Antibody mutations against a bacterial mannitol-1-phosphate 5-dehydrogenase

A histidine in a loop just beyond a helix is the landmark of this site on bacterial mannitol-1-phosphate 5-dehydrogenase, and the only aromatic residue in it. The binder was an antibody Fv, numbered sequentially along each chain. Every structure and effect described here was predicted, and no binding measurements were involved.

Target sequence, possibly one domain of the enzyme: MKALHFGAGNIGRGFIGKLLADAGITLTFADVNQVVLDALNARHSYQVHVVGENEQVETVSGVNAVSSIGDDVIDLIASVDLVTTAVGPVVLERIAPAVAKGLAKRKAQASIPR

Starting heavy and light chains: VH: DVQLQESGPSLVKPSQTLSLTCSVTGDSITSRAWSWIRKFPGNRLEYMGFVLADGETDYNPSLKSRISITRDTSKNQYYLDLNSVTTEDTATYYCANVNGVYWGQGTLVTVSA VL: DIVLTQSPATLSVTPGNSVSLSCRASQSVFEILHWYQQKSHESPRLLIKYAFIRASGIPSRFSGSGSGTDFTLSINSVETEDFGMYFCQQSQRGSYTFGGGTKLEIK

This is the structural model for those sequences.
């Protein structure tokens, strides 16, 4: 199962990313910040502090990241099983055209006989 | 618009340090992660290592005792230093961003006595 | 280190026919596998990233598939400019590694 998550900030990686990874879901982040994209894509892993009785550091592995603008994110929206966001309304309006294009691509793919 | 160009010596003697420069134009060196890759005779590619935007490095373990990747942000350049070279280090050296979108043209470095 | 084994080593094809190139990883790289083309005297050119995403400017006749350990690059209706070397690369864990390459040549 594959997911695309918009927003590679602390909430996206720490809360949603950990939940999806624990469920065995292959996770791709989308963000506009190239420094964050390069850091995630250099190692395809990051660390999360798990708050509880004993504070622990856990590693989330097998992740990647793409720019939230451009064709990559459209192709991913067309192919993933889940799309999630941790972004505000202004960013949601900016990504909406890509989401619409990806959904249109999914519809075209579904109309192919199989 | 981002362009990379390798420069440095084409001939290095064994036991010396191979030093190469990658000059970056069209983007700030601090906005991306940058890497070095080499191609041996016989078309074998080897990833050598990278430097992140914050200056953190990661090196191929087979080279870790000999390799250093550094930057000069005022010149918008990053560098490869490979110590104690042998004839087995003869290769074409490329600089590239970590994602492999932008590459230099490559520079052949021959290690020979 | 993760070893990437490409097959075949050489693939001869008549222009207009379609081909598939294989890359097998010694352990799972998830979908964090990329494909490059390199022609003589040129730098590598990124074709496919993350198993199936075409890089910017890459013709739609190139496509990628696979996950885990088994990956395929497909070229529909090969054109004369497609001949050259093809490499897979993983960036999932440890030192990044390349496959040994597949030479695509005119039959």
């Amino acid at each position: 199962m594959k997911a695309l998550h918009f927003g590679a900030g602390n909430i996206g990686r720490g809360f949603i990313g950990k939940l999806l990874a624990d469920a065995g879901i292959t996770l791709t982040f989308a963000d506009v910040n190239q420094v964050v994209l390069d850091a995630l894509n250099a190692r395809h892993s990051y660390q999360v502090h798990v708050v509880g009785e004993n504070e622990q550091v856990e590693t989330v592995s097998g992740v990647n990241a793409v720019s939230s603008i451009g064709d990559d994110v459209i192709d991913l929206i067309a192919s993933v099983d889940l799309v999630t966001t941790a972004v505000g309304p202004v960013v949601l309006e900016r990504i909406a055209p890509a989401v619409a294009k990806g959904l249109a691509k999914r519809k075209a793919q579904a109309s192919i006989p199989r | 618009d981002v362009q990379l160009q390798e420069s440095g010596p084409s001939l290095v003697k064994p036991s010396q340090t191979l030093s190469l420069t990658c000059s970056v134009t069209g983007d700030s060196i601090t906005s991306r992660a940058w890497s070095w890759i080499r191609k041996f005779p016989g078309n074998r590619l080897e990833y050598m290592g990278f430097v992140l935007a914050d200056g953190e490095t990661d090196y191929n373990p087979s080279l870790k005792s000999r390799i250093s990747i550094t930057r000069d942000t005022s010149k918008n350049q990053y560098y490869l230093d490979l110590n104690s070279v042998t004839t087995e280090d003869t290769a074409t050296y490329y600089c590239a961003n970590v994602n492999g979108v932008y590459w230099g043209q490559g520079t052949l470095v021959t290690v020979s006595a | 280190d993760i070893v990437l084994t490409q097959s075949p080593a050489t693939l001869s094809v008549t222009p207009g026919n379609s081909v598939s190139l294989s890359c097998r990883a010694s352990q799972s790289v998830f979908e964090i596998l990329h494909w490059y083309q390199q022609k003589s005297h040129e730098s590598p050119r990124l074709l496919i990233k993350y198993a199936f995403i075409r890089a910017s400017g890459i013709p739609s006749r190139f496509s990628g598939s696979g996950s885990g350990t088994d990956f395929t690059l497909s070229i529909n209706s090969v054109e004369t400019e497609d001949f050259g070397m093809y490499f897979c690369q993983q960036s999932q864990r440890g030192s990044y590694t390349f496959g040994g390459g597949t030479k695509l040549e005119i039959k």

At the start, the heavy chain lay along the target helix running from Gln34 to Arg43, with heavy Glu56 and Asp58 forming salt bridges to that arginine. The light chain surrounded the target's His44 and reached Lys2, Gly62 and a second helix bearing Asp72 and Leu76. Residues labelled heavy or light belong to the antibody, and the others to the target. Each step mutated the best design so far, the incumbent, and was compared with it.

Step 1. With heavy L52N/light R54K, computed binding went down. Heavy Leu52 in CDR-H2 had grazed Asp38, Ala39, Ala42 and Arg43, while light Arg54 in CDR-L2 had only brushed Asp72. The mutant gave no reliable pose. A polar amide may suit the alanine-bearing helix face less well than leucine, but the two mutations could not be judged separately. The starting design stayed.

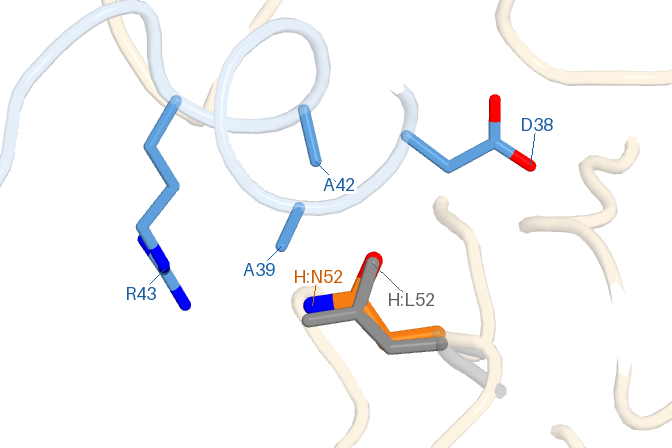
Heavy L52N, with the old side chain in gray, the new one in orange, and target Asp38, Ala39, Ala42 and Arg43 in blue. In every panel, a dashed line is a polar contact in that particular model; some don't hold up in repeat predictions, and the text doesn't count them.

Step 2. Heavy A33H made the antibody less likely to bind, by the model, and was dropped. Heavy Ala33 in CDR-H1 had rested against Asp38 and hydrogen-bonded to it through the backbone. With histidine, the complex could not be placed with confidence. A backbone bond holds a residue close to its partner, so there was probably little room for a ring.

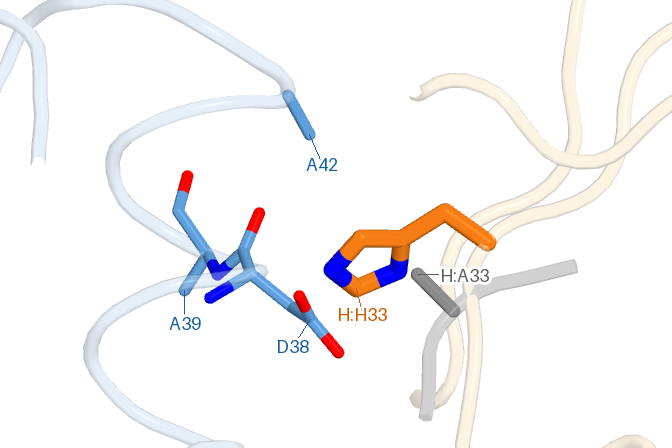
Heavy A33H beside target Asp38, Ala39 and Ala42.

Step 3. Heavy A53P left computed binding about level, and the incumbent stood. Proline at this CDR-H2 position touched Val35 as alanine had, one compact nonpolar side chain replacing another. Elsewhere, light Tyr50 gained a hydrogen bond to His44 and light Ser91 lost one.

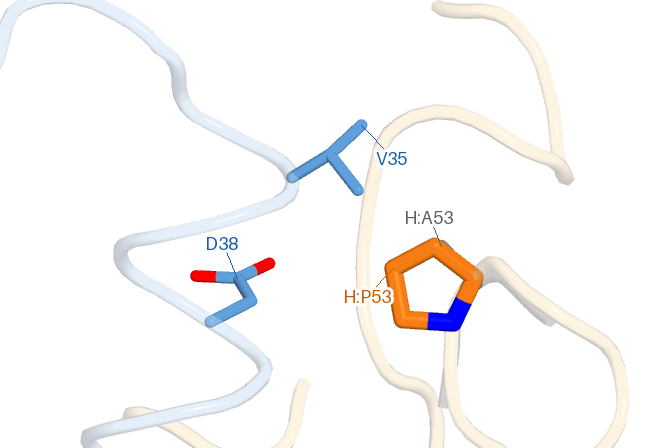
Heavy A53P near target Val35 and Asp38.

Step 4. Heavy A53F was expected to reduce affinity and was not kept. The contact between heavy Ala53 and Val35 gave way to a model with no dependable binding arrangement. Since proline had been tolerated, the bulk of phenylalanine was the likelier problem than any strict need for alanine.

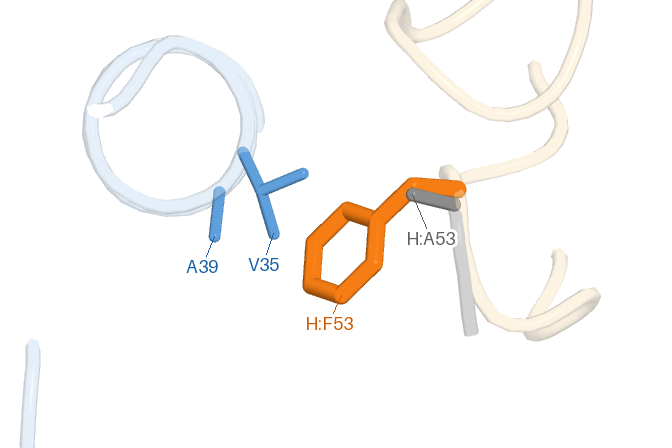
Heavy A53F near target Val35 and Ala39.

Step 5. Computed binding went up with heavy V98L/light S91T, which became the incumbent. In CDR-H3, heavy Val98 had hardly reached Ala42, whereas the longer leucine settled against both Asp38 and Ala42. In CDR-L3, light Thr91 kept the backbone hydrogen bond to His44 but not the additional bond serine had made. Heavy Asn99 also lost its hydrogen bond to Asp38. Better filling of the space beside the helix plausibly outweighed these losses, though neither mutation was tested alone.

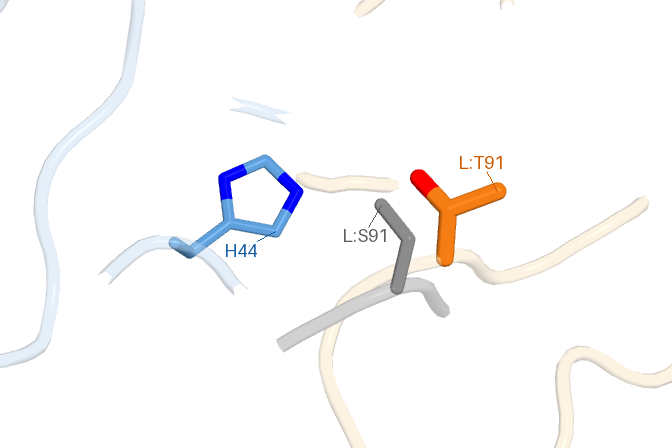
Light S91T next to target His44.

Step 6. Light I53L was expected to enhance affinity and was carried forward. In the incumbent, light Ile53 in CDR-L2 lay against Asp72; leucine lay against Leu76 instead. The two side chains are the same size but branch differently, and the gain probably came from giving a nonpolar group a nonpolar partner.

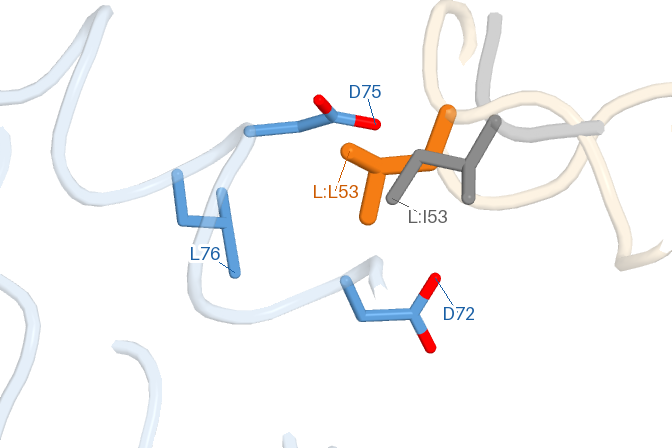
Light I53L with target Asp72, Asp75 and Leu76.

Step 7. The mutant heavy F50W/heavy N99G/light R93N was more likely to bind, by the model, and took over as incumbent. Heavy Phe50 in CDR-H2 had covered Ala42, and tryptophan extended that coverage to Arg43. Heavy Asn99 had by then only skimmed Gln34, and glycine made no lasting contact. Light Arg93 in CDR-L3 had no stable partner, while asparagine just reached Arg43. A broad indole is a good surface for arginine, and removing a nearby positive charge may also have helped, but the credit belonged to the set.

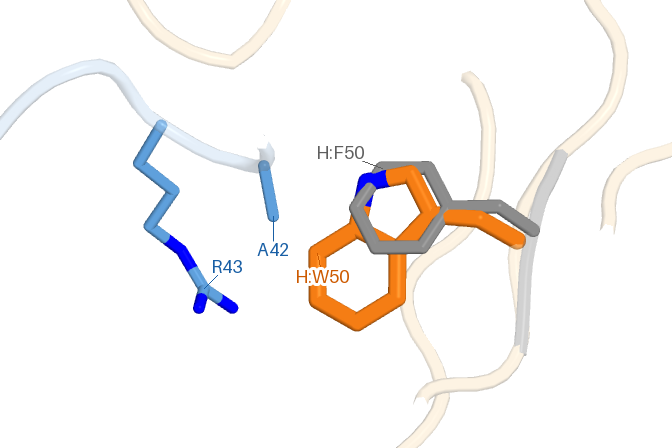
Heavy F50W with target Ala42 and Arg43.

Step 8. Heavy A33V/A53Y/D58Y sent computed binding down and was discarded. Heavy Val33 preserved alanine's contacts with Asp38, and heavy Tyr53 reached Ala39 as well as Val35. Heavy Tyr58, however, found no steady partner, whereas aspartate in this CDR-H2 position had formed a salt bridge to Arg43. Heavy Leu98 gained contact with Asn41, and light Tyr96 lost its hydrogen bond to that residue's backbone. The missing charge pair was a plausible cause, as was crowding by the larger side chains.

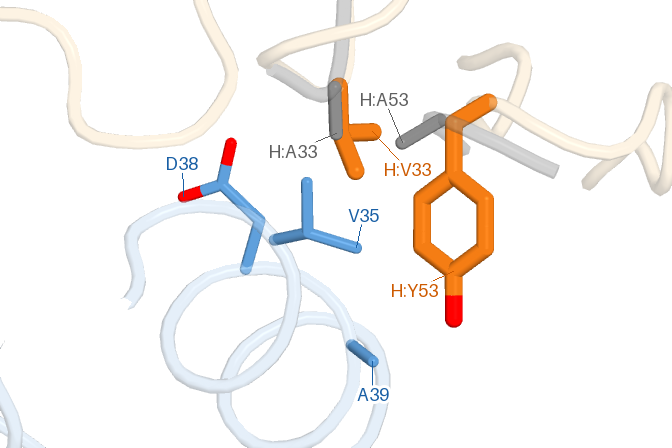
Heavy A33V and A53Y with target Val35, Asp38 and Ala39.

Step 9. Light L53G was expected to reduce affinity, so leucine stayed. Glycine gave up the contact with Leu76 and offered nothing in its place. Together with step 6, this suggested that a nonpolar side chain reaching Leu76 contributed to the interface.

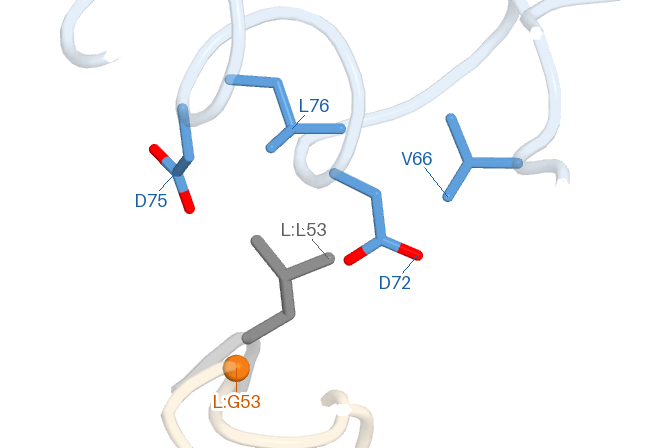
Light L53G with target Val66, Asp72, Asp75 and Leu76.

Step 10. Computed binding scarcely moved with heavy S31V/light Y50F, and neither mutation was kept. Heavy Ser31 in CDR-H1 had brushed Gln34 and Val35, and valine added only a glancing contact with Asp38. Light Phe50 in CDR-L2 lost tyrosine's hydrogen bonds to Asn41 and His44 but still sat against His44, Asn64 and Val66. The ring therefore seemed to matter more than its hydroxyl, unless the valine masked a loss.

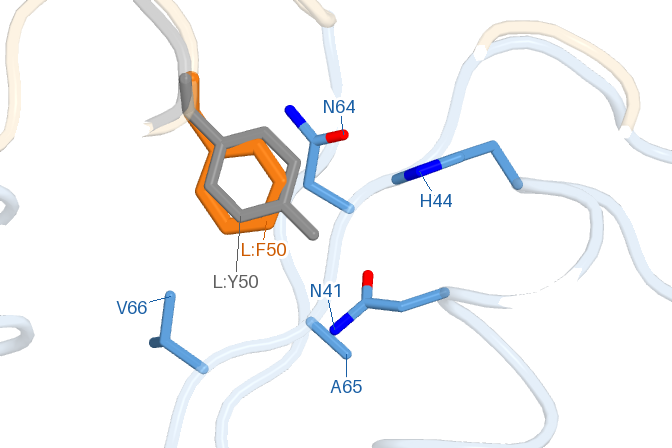
Light Y50F among target Asn41, His44, Asn64, Ala65 and Val66.

Step 11. Heavy L98W/light R54Y left the antibody far less likely to bind, by the model, and was rejected. Heavy Trp98 met Asn41 and Ala42, where leucine had met Asp38 and Ala42. Light Tyr54 stayed peripheral, grazing Asp75 as well as Asp72. Heavy Leu52 gained contact with Ala39, but light Ile32 left Gly62 and light Tyr96 lost its bond to the Asn41 backbone. These scattered changes suggested that the indole had shifted the fit, although the light mutation may have contributed.

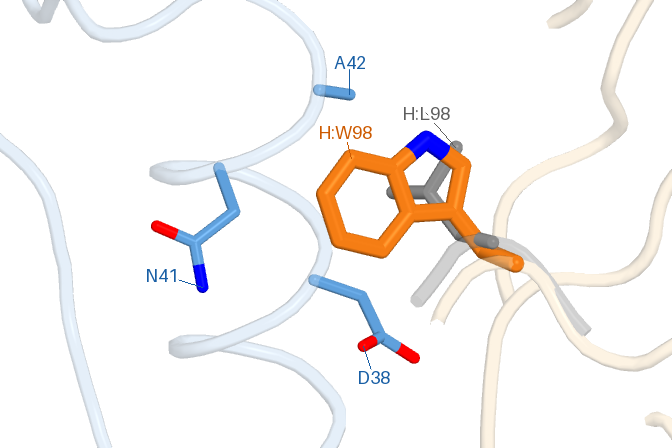
Heavy L98W with target Asp38, Asn41 and Ala42.

Step 12. Heavy L98H was expected to leave affinity roughly unchanged, and the incumbent remained. Histidine exchanged leucine's contacts with Asp38 and Ala42 for contact with Asn41, while heavy Leu52 moved onto Ala39. The position evidently accepted a small polar ring and did not demand a purely nonpolar residue.

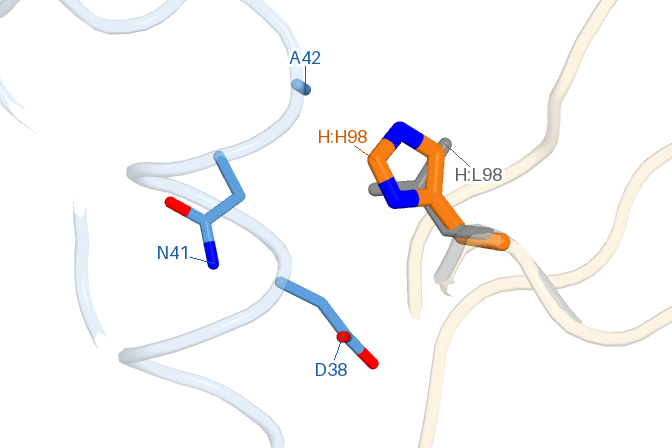
Heavy L98H with target Asp38, Asn41 and Ala42.

Step 13. With heavy S31R, the antibody was about as likely to bind, by the model, and serine was retained. Arginine grazed Asp38 in addition to Gln34 and Val35 but formed no salt bridge, and heavy Arg32 lost contact with Gln34. A charge at this loosely engaged edge seemed to add little.

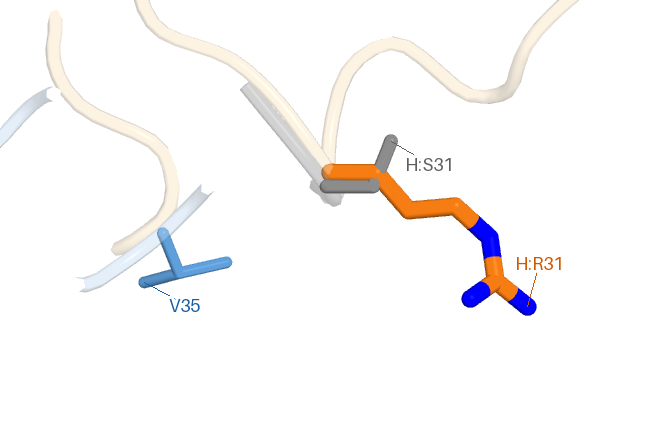
Heavy S31R near target Val35.

Step 14. Computed binding went down sharply with heavy L98Y, which was set aside. Tyrosine left Asp38 but lay against Asn41 and Ala42 and hydrogen-bonded to their backbone. Heavy Leu52 gained Ala39, heavy Arg32 lost Gln34, and light Tyr96 lost its bond to Asn41. With histidine tolerated and both larger aromatics appearing in much poorer designs, a size limit was the simplest inference. The new hydrogen bonds did not compensate.

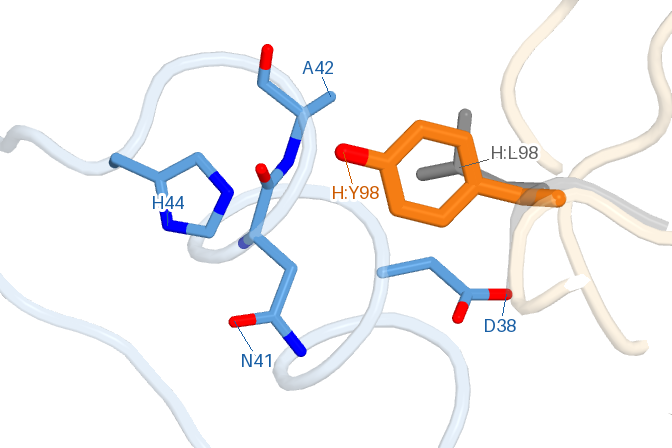
Heavy L98Y with target Asp38, Asn41, Ala42 and His44.

Step 15. Heavy A33R/light E31T was expected to reduce affinity greatly and went no further. Heavy Arg33 kept alanine's contacts, added a salt bridge to Asp38 and reached Ala42. In CDR-L1, light Thr31 touched Thr26 but gave up glutamate's salt bridge to Lys2. Heavy Ala53 lost Val35, heavy Leu98 lost Asp38, light Tyr96 lost its Asn41 bond, and light Arg54 came near the like-charged Lys105. The long arginine may have displaced its neighbors, but its effect could not be separated from that of losing the glutamate.

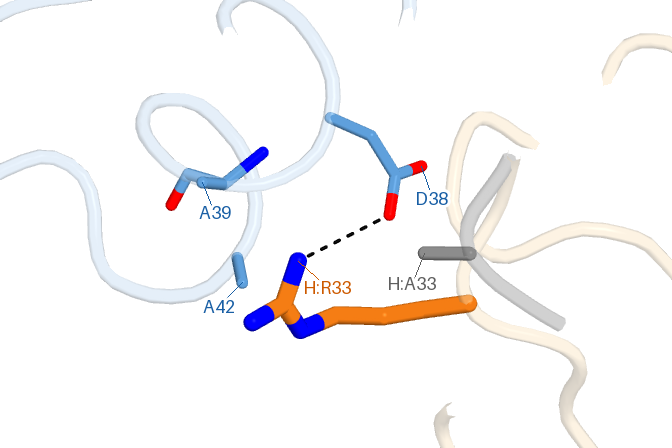
Heavy A33R beside target Asp38, Ala39 and Ala42.

Step 16. Light Y96K raised computed binding and became the incumbent. Light Tyr96 in CDR-L3 had rested on Ala42 and hydrogen-bonded to the backbone of Asn41 and Ala42. Lysine kept only the bond to Ala42, while heavy Leu52 gained contact with Ala39 and heavy Leu98 with Asn41. An amino group suits the exposed carbonyls at the end of a helix, and the slimmer side chain may have let the heavy chain settle. The result also showed that losing the Asn41 bond was unlikely, by itself, to explain the earlier declines.

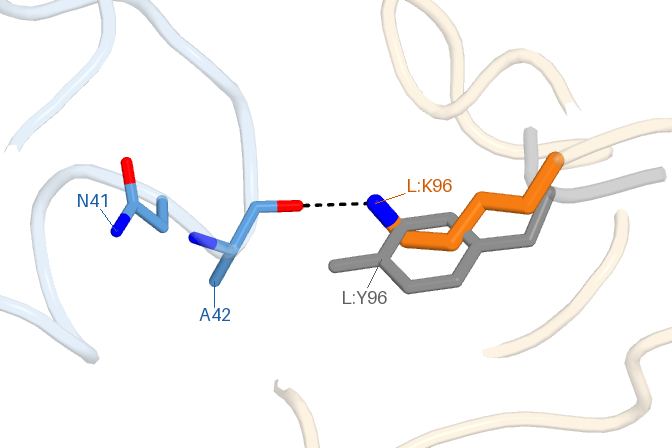
Light Y96K with target Asn41 and Ala42.

The design from step 16 was the best overall, carrying heavy F50W/V98L/N99G and light I53L/S91T/R93N/Y96K. It had a confidently modelled interface and was far more likely to bind than the start, by the model.

Final heavy and light chains: VH: DVQLQESGPSLVKPSQTLSLTCSVTGDSITSRAWSWIRKFPGNRLEYMGWVLADGETDYNPSLKSRISITRDTSKNQYYLDLNSVTTEDTATYYCANLGGVYWGQGTLVTVSA VL: DIVLTQSPATLSVTPGNSVSLSCRASQSVFEILHWYQQKSHESPRLLIKYAFLRASGIPSRFSGSGSGTDFTLSINSVETEDFGMYFCQQTQNGSKTFGGGTKLEIK

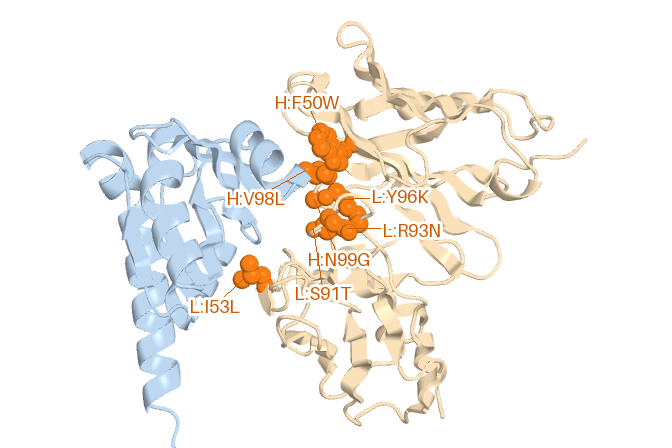
The whole final complex, with the target in pale blue, the antibody in pale orange and the side chains that differ from the start as orange spheres.

The predictions favored a close, uncrowded fit along the helix from Val35 to Arg43. That meant alanine at heavy 33 against Asp38, alanine or proline at heavy 53 against Val35, and a medium side chain, leucine or histidine, at heavy 98. Around Ala42 and Arg43, the favored design had tryptophan at heavy 50, acids at heavy 56 and 58, and lysine at light 96 bonding to the target backbone. Of these, only the lysine was tested alone.

On the light-chain side, the predictions favored leucine at light 53 against Leu76. His44 remained flanked by an aromatic ring at light 50, isoleucine at light 32 and a hydrogen bond from light 91, while heavy 31 at the opposite edge appeared permissive. The changes to avoid were bulky residues at heavy 33 and 53, large aromatics at heavy 98 and glycine at light 53. Removing the acids at heavy 58 or light 31 also looked risky, though both were changed only in combination. An added hydrogen bond or salt bridge did not rescue predicted binding when the surrounding contacts were disturbed.